User: The target is an HNH domain-containing protein from the Terrabacteria group, possibly just one domain of it.

Target sequence: MGKAKKQIGTCALCLRENVETTVHHLIPKEMGGALLETANLCIPCHKQVHALYTNEELALRLHTVPLLEDDPQIKKYLVWIKKQPSSKLLKVKKSKERKKKR

Starting nanobody, numbered sequentially along the chain: QVQLVESGGGLVQAGDSLRLSCAASGRTVSFSYMGWFRQAPGKERERVASINVNTGSADYADSVKGRFTISRDNAKRTLYLQMNTLKPEDTAVYYCAALSKGRKGYWGQGTQVTVSS

A model of the two together, with the target as the first chain:
Amino acid sequence: MGKAKKQIGTCALCLRENVETTVHHLIPKEMGGALLETANLCIPCHKQVHALYTNEELALRLHTVPLLEDDPQIKKYLVWIKKQPSSKLLKVKKSKERKKKR
Amino acid sequence: QVQLVESGGGLVQAGDSLRLSCAASGRTVSFSYMGWFRQAPGKERERVASINVNTGSADYADSVKGRFTISRDNAKRTLYLQMNTLKPEDTAVYYCAALSKGRKGYWGQGTQVTVSS
Repeated sequence: MGKAKKQIGTCALCLRENVETTVHHLIPKEMGGALLETANLCIPCHKQVHALYTNEELALRLHTVPLLEDDPQIKKYLVWIKKQPSSKLLKVKKSKERKKKR
Repeated sequence: QVQLVESGGGLVQAGDSLRLSCAASGRTVSFSYMGWFRQAPGKERERVASINVNTGSADYADSVKGRFTISRDNAKRTLYLQMNTLKPEDTAVYYCAALSKGRKGYWGQGTQVTVSS
């Protein structure tokens, strides 16, 4: 994954608002997508796409946002992430560590 | 063991056509998707076209839409790329790629296409 520009906006995949987004090349840079279509994805969605699928799979069959949205594994993940508050995920990690001291 | 082997590359003039072939040899593997990629000197590899082996649905990079056609002969298990109206910008090594139903990727060794102006 290349150097990402940090922005606050709406994730093109999960549609959560006011989240930090990074630029996702729909065809990965390693597969020649550097100058091609992009989507702004929140960090969790961006990581999940690459955790689920190889660069070959992304380039050959999952190279548009509609194709990603229609994928059964992405759909399952999207149901879960849409329920997550964007700011609380970071704070929940720190609160868990503090709870160890009660 | 599975090998993808490309053929049909060569030197042609701008405006000419070429047809690339990709044959699978060795152990039989069921592919779900296949495609063509290319890499020009000093550039990153790029997707040219892909095809869903089961449905025949094809997708193309914008730079080749209307000029290139991907197809597959299922009986021969051979993938084709028909390249019409070739331009110097199409000069590259062309690679065949495939995904198995087990989600393993396979690449050929490539065939050179050179389009002179």

Advisor: All the structures and outcomes that follow are model predictions, and none has been checked by experiment.

User: The first round puts phenylalanine in place of the nanobody's Leu99, in CDR3. What happens?

Advisor: Computed binding goes down. The mutation trades a branched aliphatic side chain for a larger, rigid ring. The model cannot place either nanobody reliably on the target, so contacts offer no explanation. The starting design remains the template, the best design so far and the basis for the next mutation.

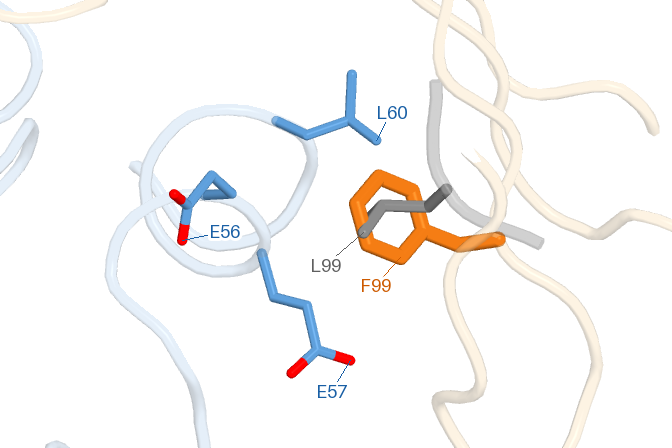
Phenylalanine in place of Leu99 near target Glu56, Glu57 and Leu60, with the old side chain gray, the new one orange and target residues blue. Each close-up shows one of several predicted models, with close polar atoms joined by dashes; the text follows the consensus of the predictions, so the two can differ.

User: What about phenylalanine in place of Tyr33, in CDR1?

Advisor: The score is about the same, and the template stays. This removes only the hydroxyl from the ring. With the pose uncertain both before and after, the result says little about whether that hydroxyl is useful.

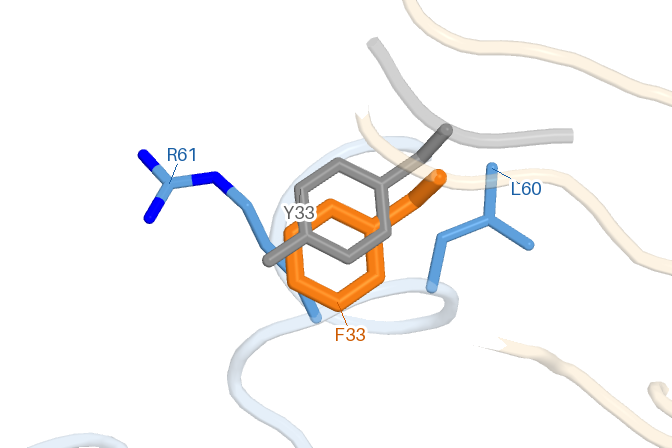
Phenylalanine in place of Tyr33, with target Leu60 and Arg61.

User: And arginine in place of Lys104, in CDR3?

Advisor: Computed binding is essentially unchanged. Both side chains are long and positively charged, and neither gives the nanobody a settled position on the target. Lys104 is kept.

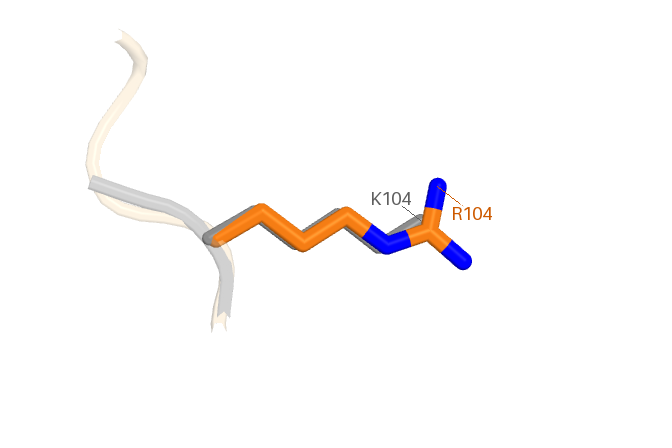
Arginine in place of Lys104, with the old binder laid onto the new pose and no target residue near enough to draw.

User: Next come histidine in place of Tyr33, threonine in place of Ser50 in CDR2, and isoleucine in place of Leu99.

Advisor: This variant is about as likely to bind as the template, by the model, and is not carried forward. Each mutation keeps something of the original: a ring, a hydroxyl or a hydrophobic chain. The pose is still unresolved, and the individual effects cannot be separated.

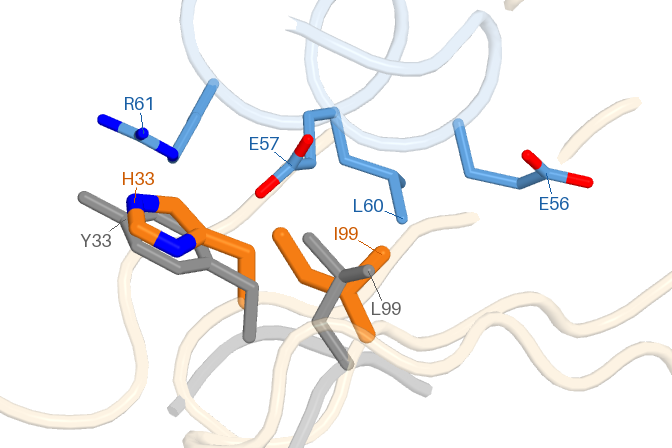
Isoleucine in place of Leu99 and histidine in place of Tyr33, with target Glu56, Glu57, Leu60 and Arg61.

User: What about isoleucine in place of Ser30 and glycine in place of Met34, both in CDR1, with phenylalanine in place of Gly105 in CDR3?

Advisor: Computed binding goes up sharply, and this becomes the template. The model now finds a credible pose. The nanobody's Phe105 rests against Glu56 and Leu60 on a target helix, its Gly34 just grazes Leu60, and its Ile30 makes no consistent contact.

Glycine has no side chain, so the phenylalanine adds a broad nonpolar face, well suited to covering a leucine and the carbon stem of a glutamate. Removing the methionine might also let CDR1 settle differently. Since the mutations arrive together, none can take the credit alone.

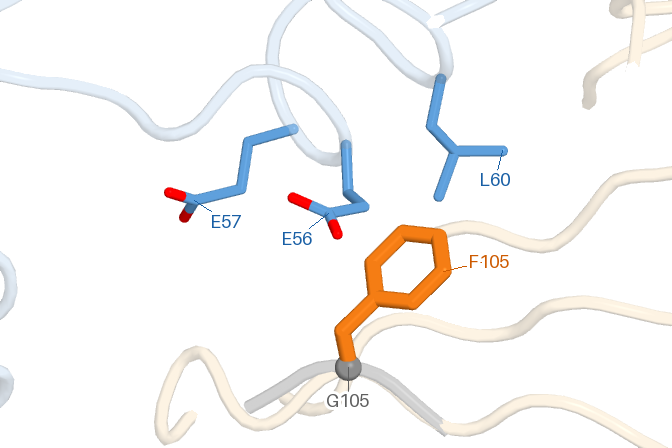
Phenylalanine in place of Gly105, with the old binder laid onto the new pose and target Glu56, Glu57 and Leu60 drawn.

User: On that template, how does tryptophan in place of Leu99 fare?

Advisor: It is far inferior by the score. The nanobody's Leu99 lies against the target's Glu57, and with tryptophan the model no longer finds a dependable pose. Together with the earlier phenylalanine result, this suggests the position has little room for an aromatic ring. Leu99 stays.

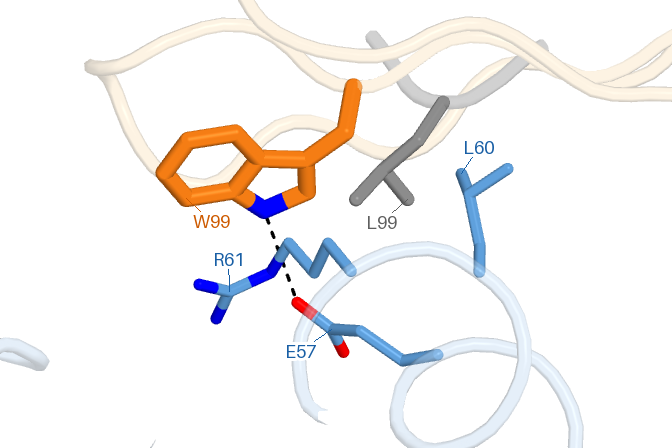
Tryptophan in place of Leu99, with target Glu57, Leu60 and Arg61.

User: And asparagine in place of Arg103, in CDR3?

Advisor: The model rates that less likely to bind. The nanobody's Arg103 forms a salt bridge with the target's Glu57, hydrogen-bonds to the backbone of Leu52 and leans on Tyr53. Asparagine, shorter and neutral, only brushes Glu57. The loss of both reach and charge probably explains the drop, and the arginine is retained.

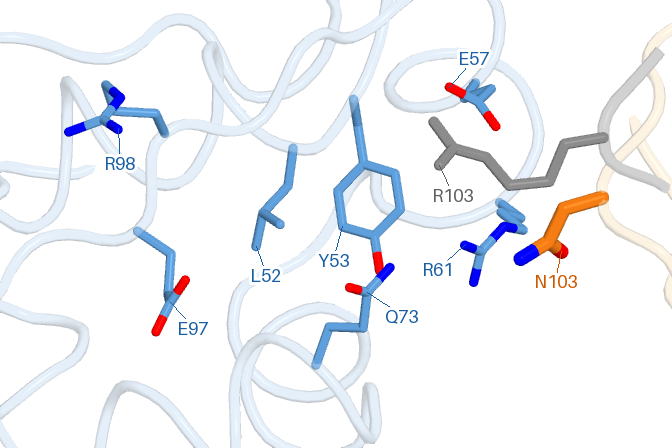
Asparagine in place of Arg103, with target residues including Leu52, Tyr53, Glu57 and Glu97.

User: Now take threonine in place of Ile30, methionine in place of Gly34 and glycine in place of Phe105.

Advisor: Computed binding goes down steeply, so the template holds. Positions 34 and 105 return to their starting residues, the ring that covered the target's Glu56 and Leu60 is gone, and the pose becomes uncertain again. That fits an important role for Phe105, though the CDR1 mutations could contribute too.

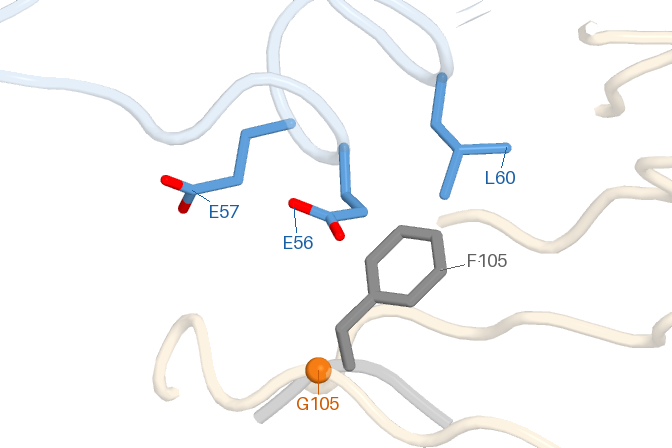
Glycine in place of Phe105, with target Glu56, Glu57 and Leu60.

User: What does aspartate in place of Ser32, in CDR1, do?

Advisor: It is superior by the score and becomes the template. Neither the serine nor the aspartate touches the target consistently, so direct contacts do not explain the gain. Elsewhere, a backbone-to-backbone hydrogen bond appears between the nanobody's Arg45 and Gly32 in a target loop. The effect may be indirect, through the shape of CDR1 or the way the nanobody sits.

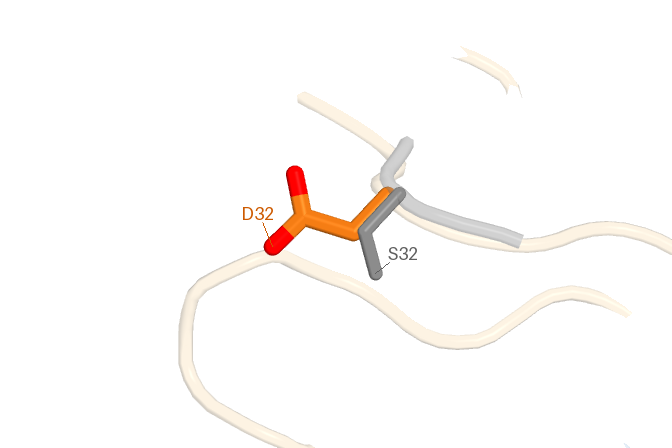
Aspartate in place of Ser32, with no target residue close enough to be drawn.

User: Next are asparagine in place of Asp59 in CDR2, threonine in place of Leu99 and tyrosine in place of Phe105.

Advisor: By the model, this variant is much less likely to bind, and it is set aside. In the template, the nanobody's Asp59 touches and hydrogen-bonds to the target's His63, Leu99 meets Glu57, and Phe105 covers Glu56 and Leu60. The variant has no reliable pose. Its new hydroxyls at 99 and 105 could be costly to bury, but the charge at 59 is also removed, so no single cause stands out.

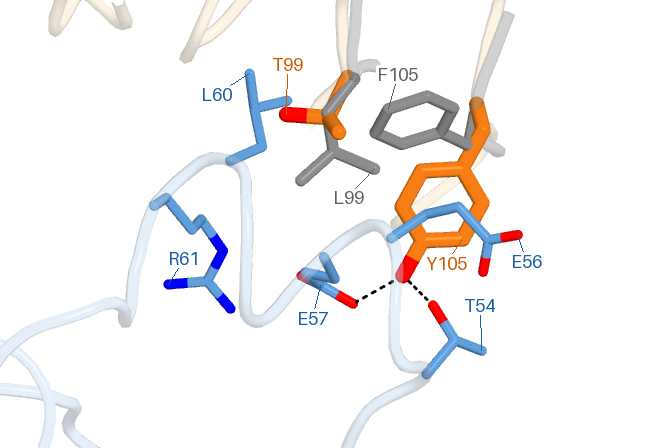
Tyrosine in place of Phe105 and threonine in place of Leu99, with target residues including Glu56, Glu57 and Leu60.

User: How about tryptophan in place of Gly34, asparagine in place of Asp59 and methionine in place of Leu99?

Advisor: The result is greatly inferior by the score, and the template is unchanged. The model loses track of where the nanobody sits. Its Gly34 lies just within reach of the target's Leu60, and the largest side chain could crowd that region or distort the loop. The residues facing the target's His63 and Glu57 change as well, so this is only one possible reading.

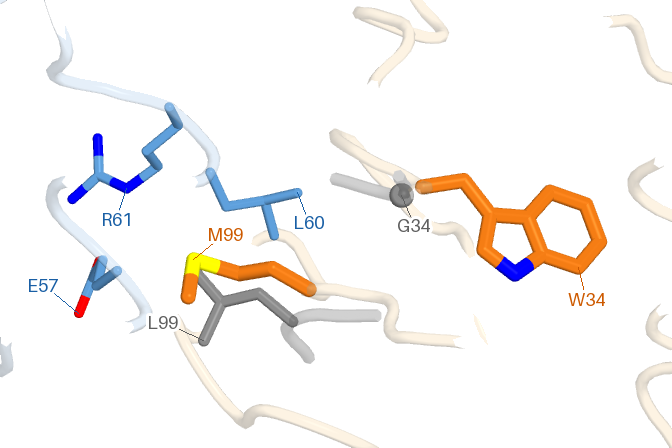
Methionine in place of Leu99 and tryptophan in place of Gly34, with target Glu57, Leu60 and Arg61.

User: What if CDR1 gets arginine in place of Tyr33, arginine in place of Gly34 and alanine in place of Gly35?

Advisor: Computed binding goes down a long way, and none of these is kept. The nanobody's Tyr33 lies against the target's Leu60 and Arg61, while both glycines lightly touch Leu60. After the mutations, no trustworthy pose remains. Positive charge beside the target's Arg61, the lost ring and extra bulk near Leu60 are all plausible causes.

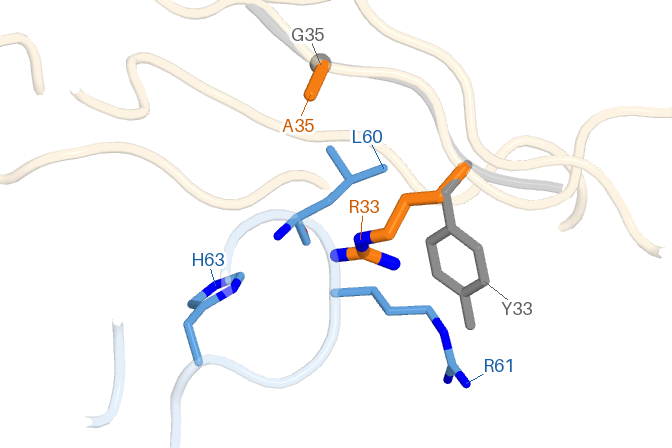
Arginine in place of Tyr33 and alanine in place of Gly35, with the variant laid onto the earlier design's pose and target Leu60, Arg61 and His63 drawn.

User: And valine in place of Leu99, by itself?

Advisor: Valine is inferior by the score, so leucine stays. The shorter side chain contacts the target's Leu60 rather than Glu57. The nanobody's Arg103 also loses interactions it makes in this template: a hydrogen bond to the target's Ser95, and packing and a salt bridge with Glu97. With a smaller residue and larger aromatic ones all faring worse, leucine's size and shape seem to suit this spot, perhaps by helping position CDR3.

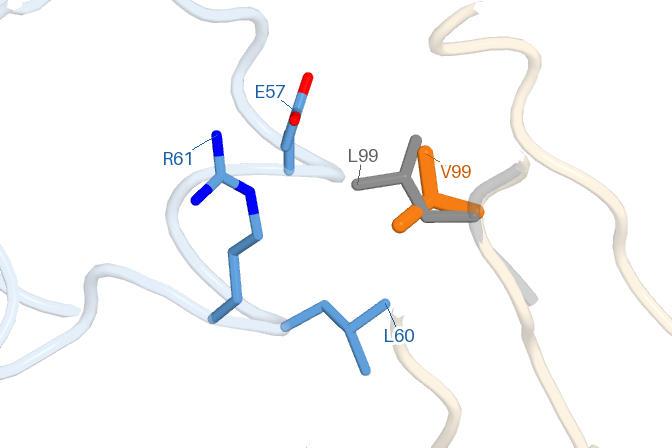
Valine in place of Leu99, with target Glu57, Leu60 and Arg61.

User: What comes of leucine in place of Phe105?

Advisor: The design becomes far less likely to bind, by the model, and Phe105 is kept. Where the ring lay across the target's Glu56 and Leu60, leucine leaves the whole pose in doubt. This mutation isolates the position, and it suggests that being hydrophobic is not enough: the size or flat face of the ring appears to matter.

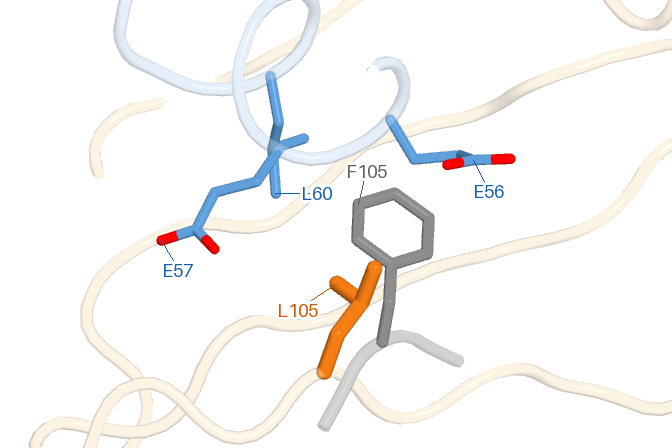
Leucine in place of Phe105, with target Glu56, Glu57 and Leu60.

User: And leucine in place of Arg103?

Advisor: Computed binding goes down heavily, leaving the template as it is. Here the nanobody's Arg103 forms salt bridges with the target's Glu57 and Glu97, hydrogen-bonds to Ser95 and the Leu52 backbone, and rests against Tyr53 and Glu97. Leucine's side chain can make none of those polar bonds, and the model cannot settle on a pose. As with asparagine, the likely lesson is that this acidic site favors a long, positive side chain.

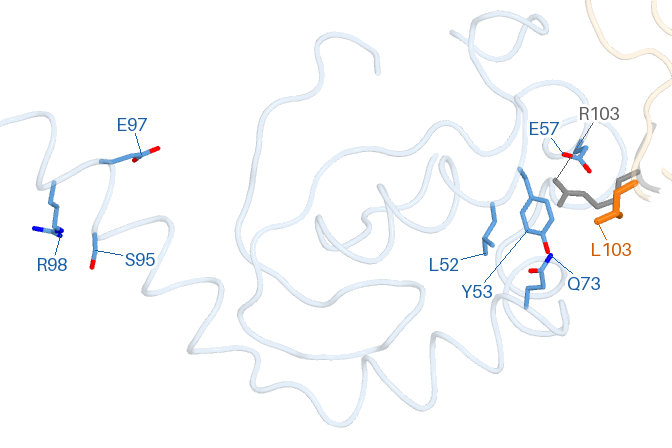
Leucine in place of Arg103, with target residues including Leu52, Tyr53, Glu57, Ser95 and Glu97.

User: What about threonine in place of Asp59?

Advisor: The model finds it more likely to bind, and it becomes the template. Threonine keeps the hydrogen bond to the target's His63, though it no longer nestles against that residue as aspartate did. A negative charge therefore seems unnecessary here. A neutral hydroxyl may be easier to shield from water, but the contacts alone do not account for the improvement.

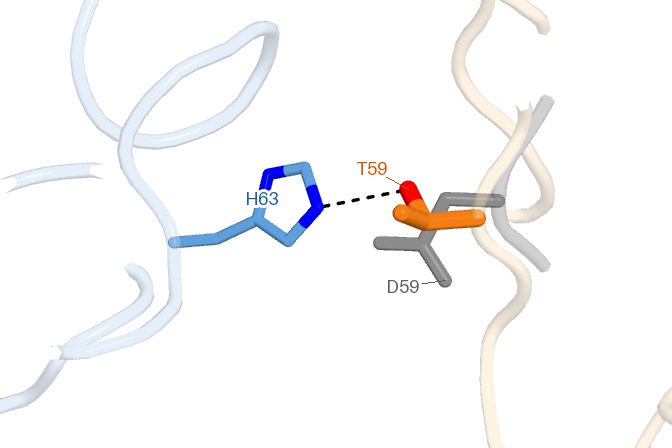
Threonine in place of Asp59, with target His63.

User: Which design is best overall?

Advisor: The one just made, which is far superior to the start by the score and has an interface predicted with moderate confidence. It carries forward Ile30, Asp32, Gly34, Thr59 and Phe105.

Final sequence: QVQLVESGGGLVQAGDSLRLSCAASGRTVIFDYGGWFRQAPGKERERVASINVNTGSATYADSVKGRFTISRDNAKRTLYLQMNTLKPEDTAVYYCAALSKGRKFYWGQGTQVTVSS

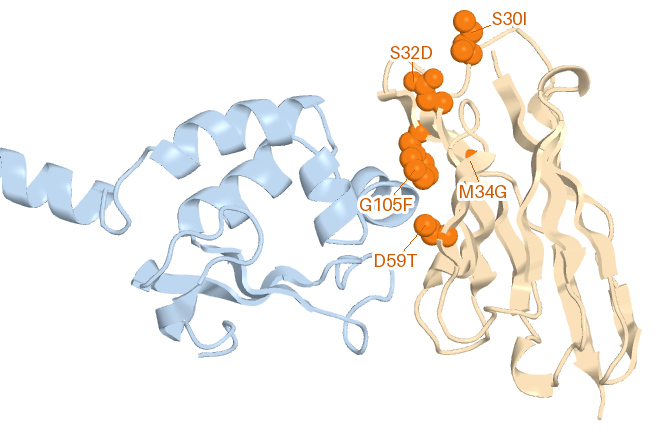
The whole final complex, with the target pale blue, the binder pale orange and side chains that differ from the start as orange spheres.

User: So what does this target want from a binder?

Advisor: The predictions favor covering the helical surface around the target's Leu60 and pairing with the polar groups beside it. In the nanobody's CDR3, that means a phenylalanine ring at 105 over Glu56 and Leu60, a leucine at 99 against Glu57, and an arginine at 103 reaching Glu57, Tyr53 and the Leu52 backbone.

Around these, the nanobody's Tyr33 lies against the target's Leu60 and Arg61, Ser50 hydrogen-bonds to the Leu60 backbone, and a neutral threonine at 59 bonds to His63. Aspartate at 32 is favored despite making no steady contact. The framework also takes part, although no round probes it: Phe37 meets the target's Met31, Ala59 and Leu60, Trp107 touches Met31 and hydrogen-bonds to Glu56, Glu44 meets Gly32, and Arg47 meets His63.

The predictions argue against aromatic rings or the shorter valine at the nanobody's position 99, shorter uncharged residues at 103, and giving up the ring at 105. Bulky or positively charged replacements at 33 to 35 also look unfavorable, though that evidence comes only from combined mutations.